# A nanobody against a Shimia isomerase

An aspartate on one helix of 5-carboxymethyl-2-hydroxymuconate Delta-isomerase from Shimia offers its carboxylate to the backbone of a designed nanobody. Every structure and effect described here comes from prediction, and no binding has been measured.

Target sequence: MPHLILEHSSELSESHDITALMDAVFDLASAHPVFAAAPAAVKVRSIACTNVRSGLTPETFAHLTVKMLSGRSTEAKAGLAEDLLRLLHTHLTGVGSLSVEPVDMEREVYRKRAL

Starting nanobody: QVQLVESGGGLVQAGGSLRLSCAASGNIFRENDIGWYRQTPGSQRELVATIDGKDIDTAGNTNYVDSVKGRFTISGDNAKNTVYLQMSSLKPEDTAVYYCNLRLKLPFLKKKIDYWGQGTQVTVSS

The predicted pose of the binder on its target:
């Protein structure tokens, strides 16, 4: 059950349309073959970070963590990450650092309830 | 947000020239395909010209619909986040609203996402 979590420097809330980006991330992830078994389970959210330091100029960043149940190949995770990075790049012009991190969740310990 | 703003349209006599501009909200062309489309009332948008964003400064990898070949030229200036359509030898049939398009390719999903400007009117009088 994938969680897509965008952490970003807080300036981006004013300089970019984060809502439009989250909608696009949701649409991309929901359609992506990596999540074909349960496309309706995709969840996206953003977190604006106010206390940021970076060695890059500009210091702004966005980092998308994609938490998913274990079992996908390295190739599948890398392909998803490349597509998401292209989407971030197109929406977040001028941001100093963009990154996407697929992360496996341990299948046997994950618990969920949905109505 | 992705913004594309067209300008340079207007009224021109047949045989005349216009240059359309499309300004982007940021440096987003290099990773994407860029194009010009046009539309008349009651019809679907028609492709006019495309350029691969990697080639925007060199005008390589361009494509044109047959009806504009030799008359229209797509080009750009990546430093200005701007793509151009130079239109020459204009005909009344070229009258339309012209739209700038940015096409984001997603190679692993094998889909494309289109972003559009609001359009600029070109009217060619006989």

Residues are numbered sequentially along each chain, without an antibody numbering scheme. The aspartate is the target's Asp83, which hydrogen-bonds to the backbone of Phe108 and Leu109 in the binder's CDR3 loop. Further along the helix, the binder's Leu104 rests on Arg86 and Leu87, and its Val2 and Tyr115 meet Thr90 and His91. Each round edits the current lead, the best design so far.

## Round 1: Pro107Lys/Phe108Asp

According to the prediction, Pro107Lys/Phe108Asp makes the binder far worse at holding the target. In the starting CDR3, Pro107 lies against the target's Arg86, and Phe108 covers Gly79, Glu82 and Asp83. The variant has no reliable pose. A carboxylate beside two target acids could be repelled, and removing proline could loosen the loop, but the two effects cannot be separated. Both edits are dropped.

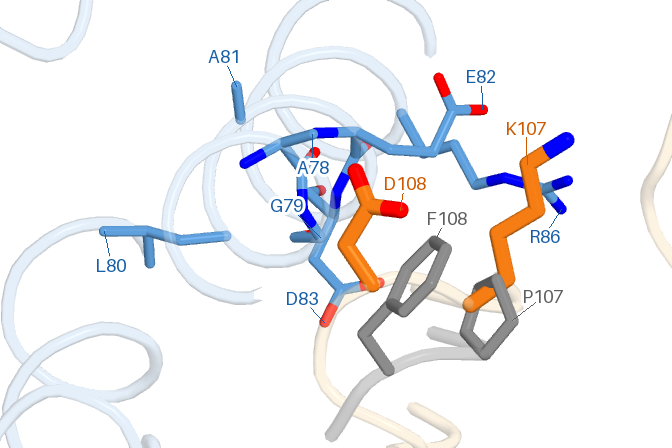
Pro107Lys/Phe108Asp laid onto the earlier pose near Gly79, Glu82, Asp83 and Arg86, with old side chains gray, new ones orange and target residues blue. Only one of the repeated predictions is pictured each time, with dashes for its possible hydrogen bonds; the discussion ignores those that don't recur across predictions.

## Round 2: Gly26Asp

Taken alone, the Gly26Asp variant is predicted to bind more tightly than the current lead. The CDR1 glycine only grazes the target's Thr93. Aspartate packs against that residue and hydrogen-bonds to His89 and the backbone of Gly94. Nearby, the binder's Ser25 gains a bond to Thr93, and its Ile28 shifts from Thr90 to His89. A short hydrogen-bond acceptor seems to suit the loop that follows the target helix. This variant becomes the current lead.

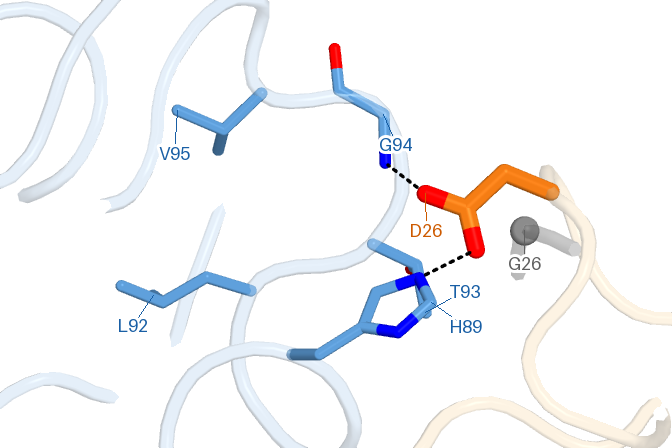
Gly26Asp near the target's His89, Thr93 and Gly94, with the old binder laid onto the new pose.

## Round 3: Asp26Asn

With Asp26Asn, the modelled binder grips the target far less well. Asparagine still touches the target's Thr93, but the bonds to His89 and Gly94 disappear, along with the contacts Ser25 and Ile28 had just gained. A new backbone bond from the binder's Gln1 to His91 does not compensate. The two side chains are nearly the same size, so the charge or the second accepting oxygen probably matters. Asp26 stays.

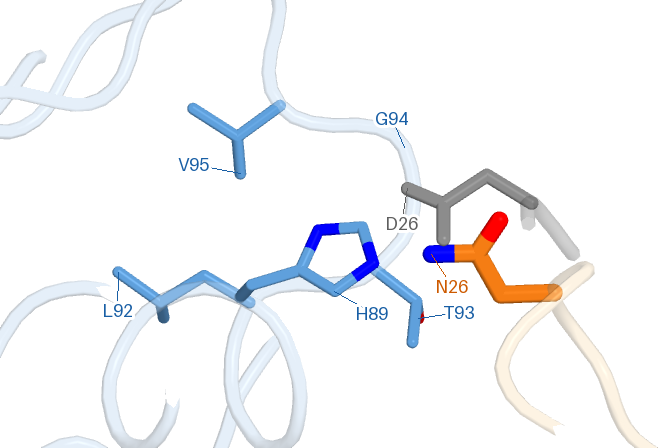
Asp26Asn beside the target's His89, Thr93 and Gly94.

## Round 4: Phe108Leu

Phe108Leu seems to hurt predicted binding. Leucine keeps the backbone bond to the target's Asp83 and the contact with Gly79, but trades packing on Asp83 for packing on His32. The binder's Leu109 gains the target's Leu28 and Ala31, while Leu106 loses Leu28. A flat ring may cover the surface at Gly79 better, though these mixed changes do not settle the cause. The lead keeps Phe108.

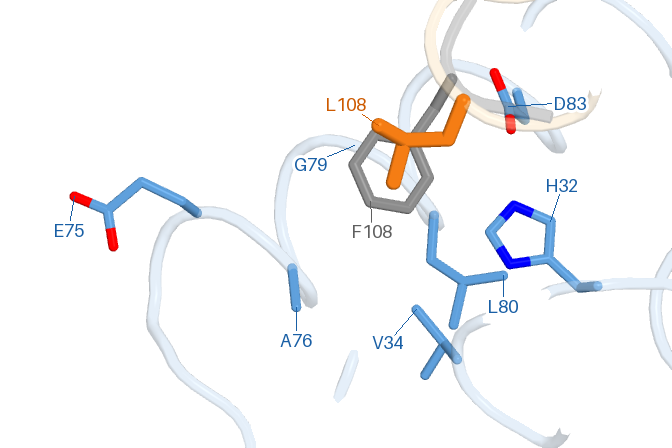
Phe108Leu among the target's His32, Gly79 and Asp83.

## Round 5: Pro107Arg/Phe108Leu

The prediction has Pro107Arg/Phe108Leu holding the target better than the current lead. Where proline leaned on the target's Arg86, arginine lies along Gly79 and Glu82 and forms a salt bridge with Glu82. It also bonds to Asp83 through its backbone, which has the amide hydrogen that proline lacks. Leu108 packs against His32, Ala76 and Gly79, and the binder's Glu31 gains a backbone bond to Arg86.

Since Phe108Leu alone is unfavorable on the same lead, the gain appears to depend on Arg107, at least with leucine beside it. Both edits are carried forward.

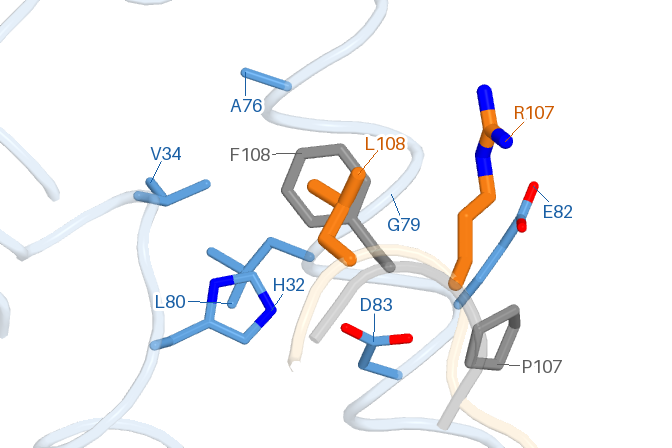
Pro107Arg/Phe108Leu against the target's His32, Ala76, Gly79, Glu82 and Asp83.

## Round 6: Leu109Ile

The Leu109Ile variant is expected to bind less tightly than the current lead. Both CDR3 side chains touch the target's Leu28, Ala31, His32 and Pro33, and both keep the backbone bond to Asp83, so the contacts do not explain the loss. Isoleucine branches closer to the backbone and may suit the loop's shape less well. The edit is set aside.

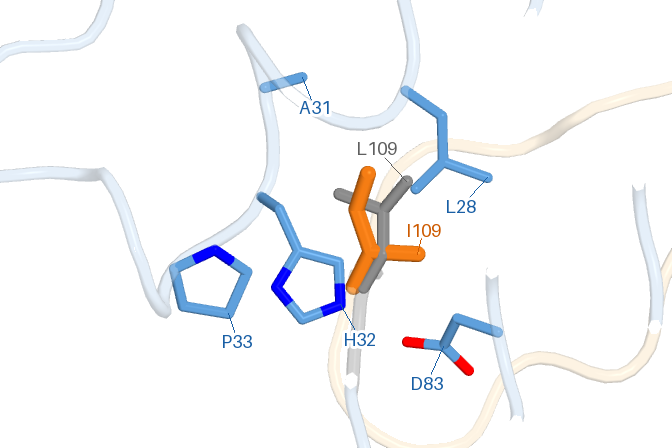
Leu109Ile at the target's Leu28, Ala31, His32, Pro33 and Asp83.

## Round 7: Asp26Thr

With Asp26Thr, the computed grip weakens. Threonine packs against the target's Thr93 and hydrogen-bonds to it, but gives up the bonds to His89 and Gly94. The binder's Ile28 also leaves His89. Like asparagine, this neutral polar residue seems unable to replace the carboxylate, and Asp26 remains.

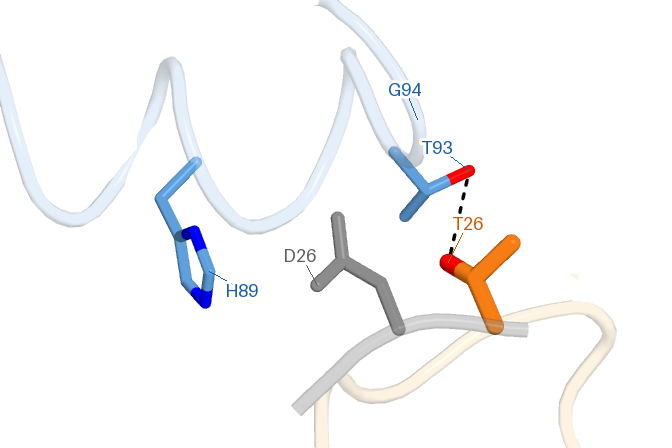
Asp26Thr near the target's His89, Thr93 and Gly94.

## Round 8: Asn27Tyr

Asn27Tyr appears to hurt binding in the model. Either residue at this CDR1 position only brushes the target's His89, so the ring adds little interface. The binder's Ile28 gains Thr90, while Asp26 loses its bond to His89, which suggests an indirect effect on how the loop sits. Asn27 is retained.

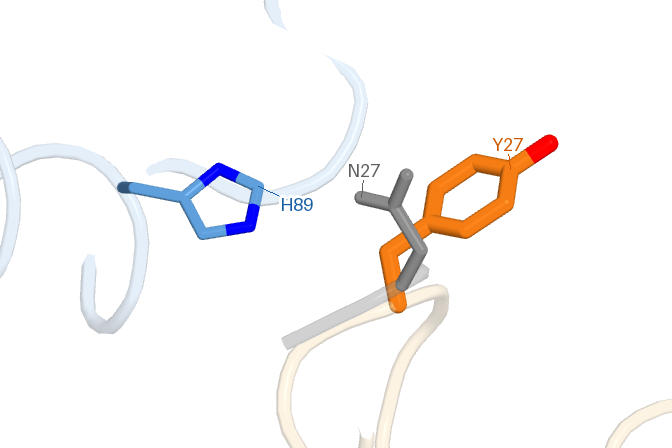
Asn27Tyr beside the target's His89.

## Round 9: Leu106Tyr

According to the prediction, Leu106Tyr leaves the binder much worse at holding the target. The CDR3 leucine packs against the target's Asp83 and Arg86. Tyrosine keeps both and also reaches the target's Leu28, but the binder's Glu31 stops packing on Arg86. The ring may crowd this central spot, although the contacts hardly account for so large a loss. Leu106 stays.

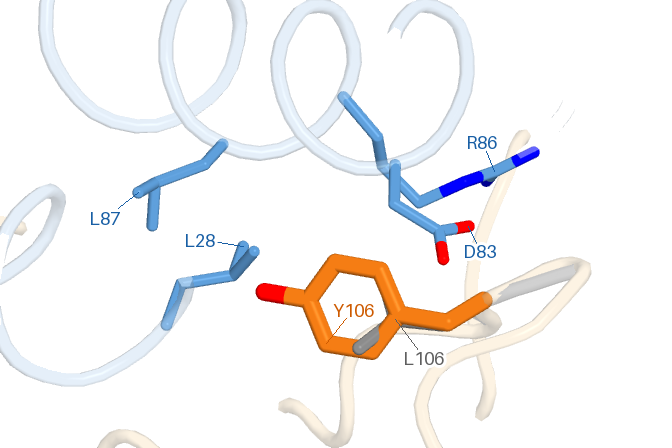
Leu106Tyr among the target's Leu28, Asp83, Arg86 and Leu87.

## Round 10: Leu102Tyr

On its own, Leu102Tyr is predicted to bind far less tightly than the current lead. Near the start of CDR3, leucine scarcely reaches the target's Thr90, whereas tyrosine packs against it. The binder's Val2 moves from His91 toward Thr93 and gains a backbone bond to Thr90, while Ser25 and Asp26 lose their bonds to Thr93 and His89. The added bulk may displace these neighbors. The lead is unchanged.

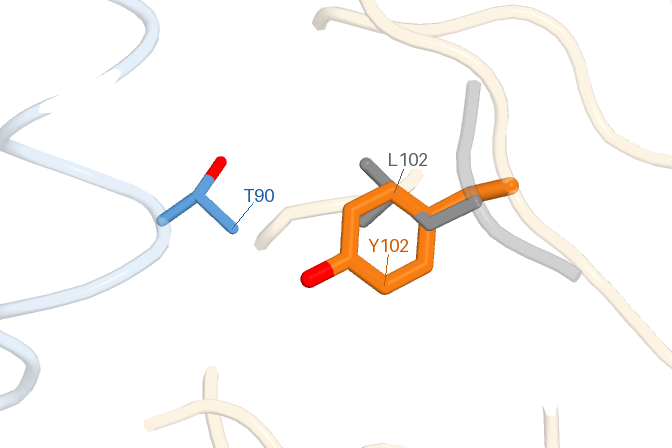
Leu102Tyr next to the target's Thr90.

## Round 11: Lys105Thr

With Lys105Thr, the modelled grip is much poorer. This CDR3 position bonds to the target's Arg86 through its backbone, and threonine preserves that bond. However, the binder's Glu31 loses its salt bridge and packing with Arg86, and Leu104 leaves Thr90. A new bond from the binder's Asn32 to Arg86 does not make up for this. Lysine may help organize the residues around Arg86, and it is kept.

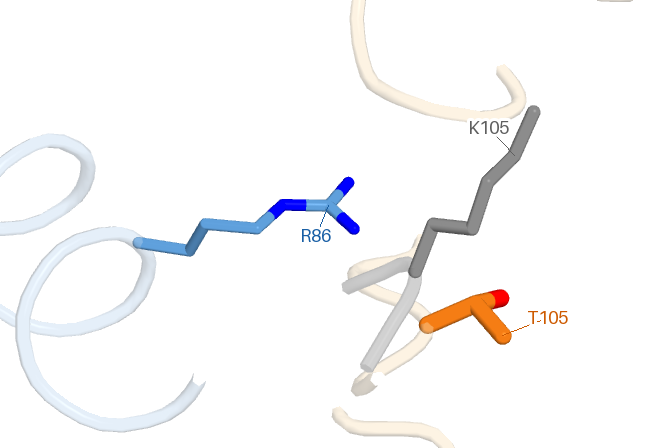
Lys105Thr beside the target's Arg86.

## Round 12: Leu109Tyr

Leu109Tyr seems to help predicted binding. Tyrosine retains the target's Leu28, Ala31 and His32 and the backbone bond to Asp83, while releasing Pro33. The binder's Lys111 now touches Ala31 too. A broad ring plausibly covers this largely nonpolar patch better than leucine or isoleucine. Asp26 loses its bond to the target's His89, so that bond is apparently dispensable. The variant becomes the current lead.

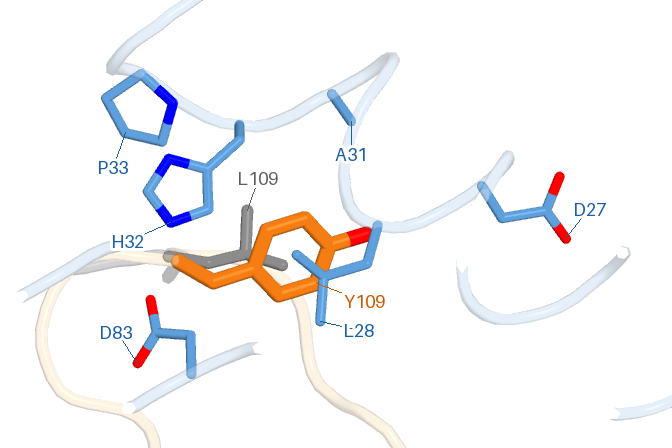
Leu109Tyr against the target's Leu28, Ala31, His32, Pro33 and Asp83.

## Round 13: Tyr115Gly

The prediction makes the Tyr115Gly binder far worse at holding the target. At the end of CDR3, tyrosine packs against the target's Thr90 and His91 and hydrogen-bonds to His91. With glycine, no dependable pose emerges. Either the missing contacts or a more flexible loop base could be responsible. The edit is dropped.

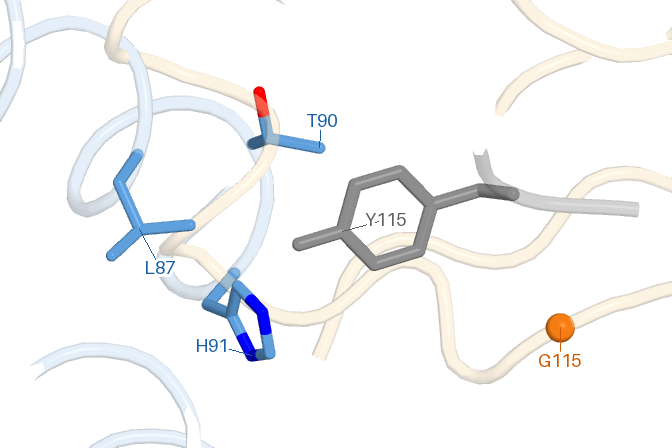
Tyr115Gly laid onto the earlier pose near the target's Leu87, Thr90 and His91.

## Round 14: Asn27Gly/Tyr109Ile

The Asn27Gly/Tyr109Ile variant is expected to bind far less tightly than the current lead. Gly27, like asparagine, only skims the target's His89, though Asp26 regains bonding there. Ile109 trades the target's Leu28 for Pro33, the binder's Lys111 leaves Ala31, and Leu104 leaves Arg86. Isoleucine's showing in round 6 makes it a suspect, but the glycine may also contribute. Neither edit is kept.

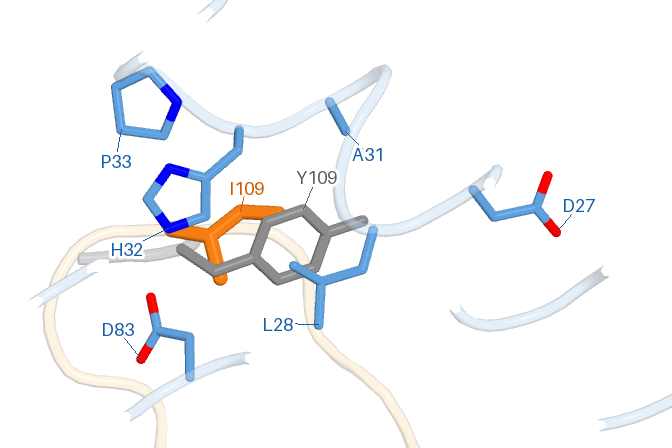
The Tyr109Ile edit near the target's Leu28, Ala31, His32, Pro33 and Asp83.

## Round 15: Ile28Tyr

With Ile28Tyr, the computed grip is weaker. The CDR1 isoleucine packs against the target's His89, and tyrosine adds contact with Thr90 and a hydrogen bond to Thr93. Meanwhile the binder's Ser25 loses its own bond to Thr93, Val2 leaves His91, and Leu104 leaves Leu87. The ring seems to win its contacts at the expense of others. Ile28 remains.

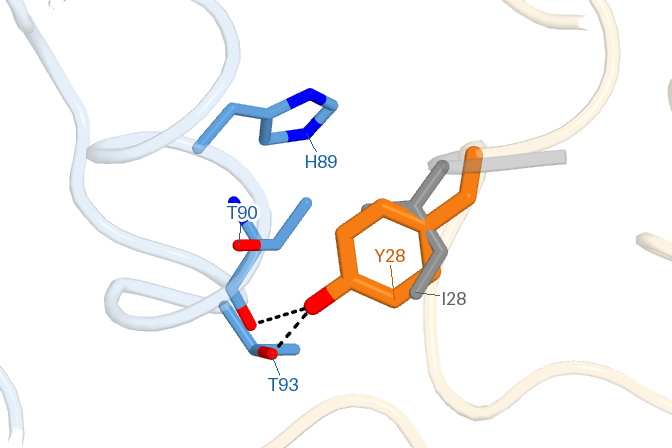
Ile28Tyr among the target's His89, Thr90 and Thr93.

## Round 16: Tyr115Ser

Tyr115Ser seems to make little difference to predicted binding. Serine has no lasting contact with the target. The binder's Gln1 takes up packing on His91 and Val2 gains a backbone bond to Thr90, while the Ser25 bond to Thr93 and the Glu31 salt bridge to Arg86 are lost. Tyrosine's contacts thus appear replaceable, which points to flexibility as the likelier trouble with glycine. With no clear gain, the lead keeps Tyr115.

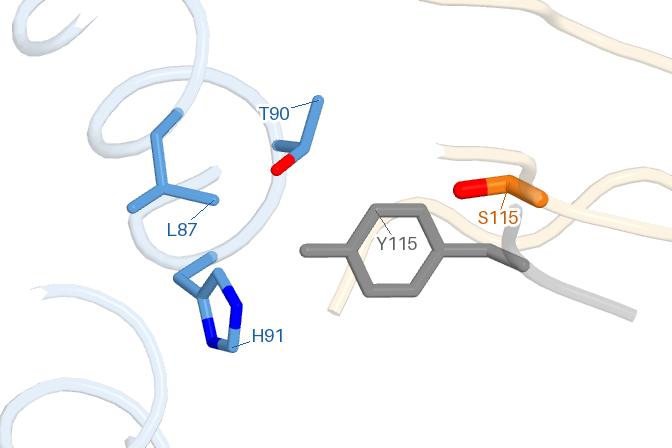
Tyr115Ser near the target's Leu87, Thr90 and His91.

## The resulting design

The best design is the lead from round 12, carrying Gly26Asp/Pro107Arg/Phe108Leu/Leu109Tyr. It is predicted to bind far better than the starting nanobody, with a confidently modelled interface.

Final nanobody: QVQLVESGGGLVQAGGSLRLSCAASDNIFRENDIGWYRQTPGSQRELVATIDGKDIDTAGNTNYVDSVKGRFTISGDNAKNTVYLQMSSLKPEDTAVYYCNLRLKLRLYKKKIDYWGQGTQVTVSS

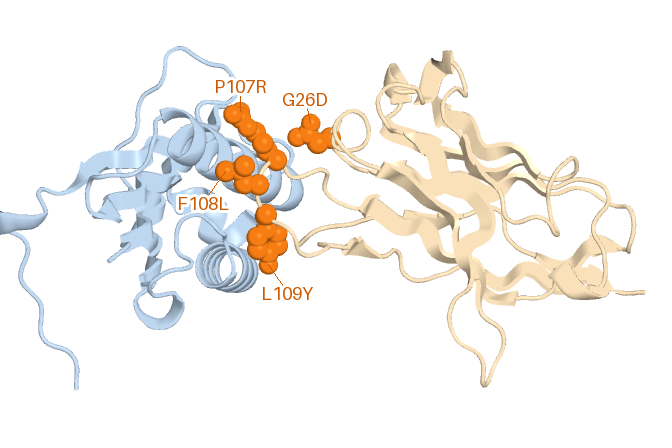
The whole final complex, with the target pale blue, the binder pale orange and side chains that differ from the start as orange spheres.

## What the target wants

The predictions favor a CDR3 whose backbone at positions 107 to 109 bonds to the target's Asp83. Around that anchor, they favor arginine at 107, which in the final design bridges to both Glu75 and Glu82, paired with leucine at 108. Tyrosine is preferred at 109, over the target's Leu28, Ala31 and His32. The target's Arg86 is held by the binder's Glu31, Leu104, Leu106 and the backbone of Lys105. At the other end of the site, aspartate at binder position 26 suits the target's Thr93 and Gly94.

The predictions disfavor asparagine or threonine at binder position 26, threonine at 105, isoleucine at 109, glycine at 115, and lysine at 107 paired with aspartate at 108. They also disfavor tyrosine at 27, 28, 102 and 106, where any new contact comes with the loss of an existing one.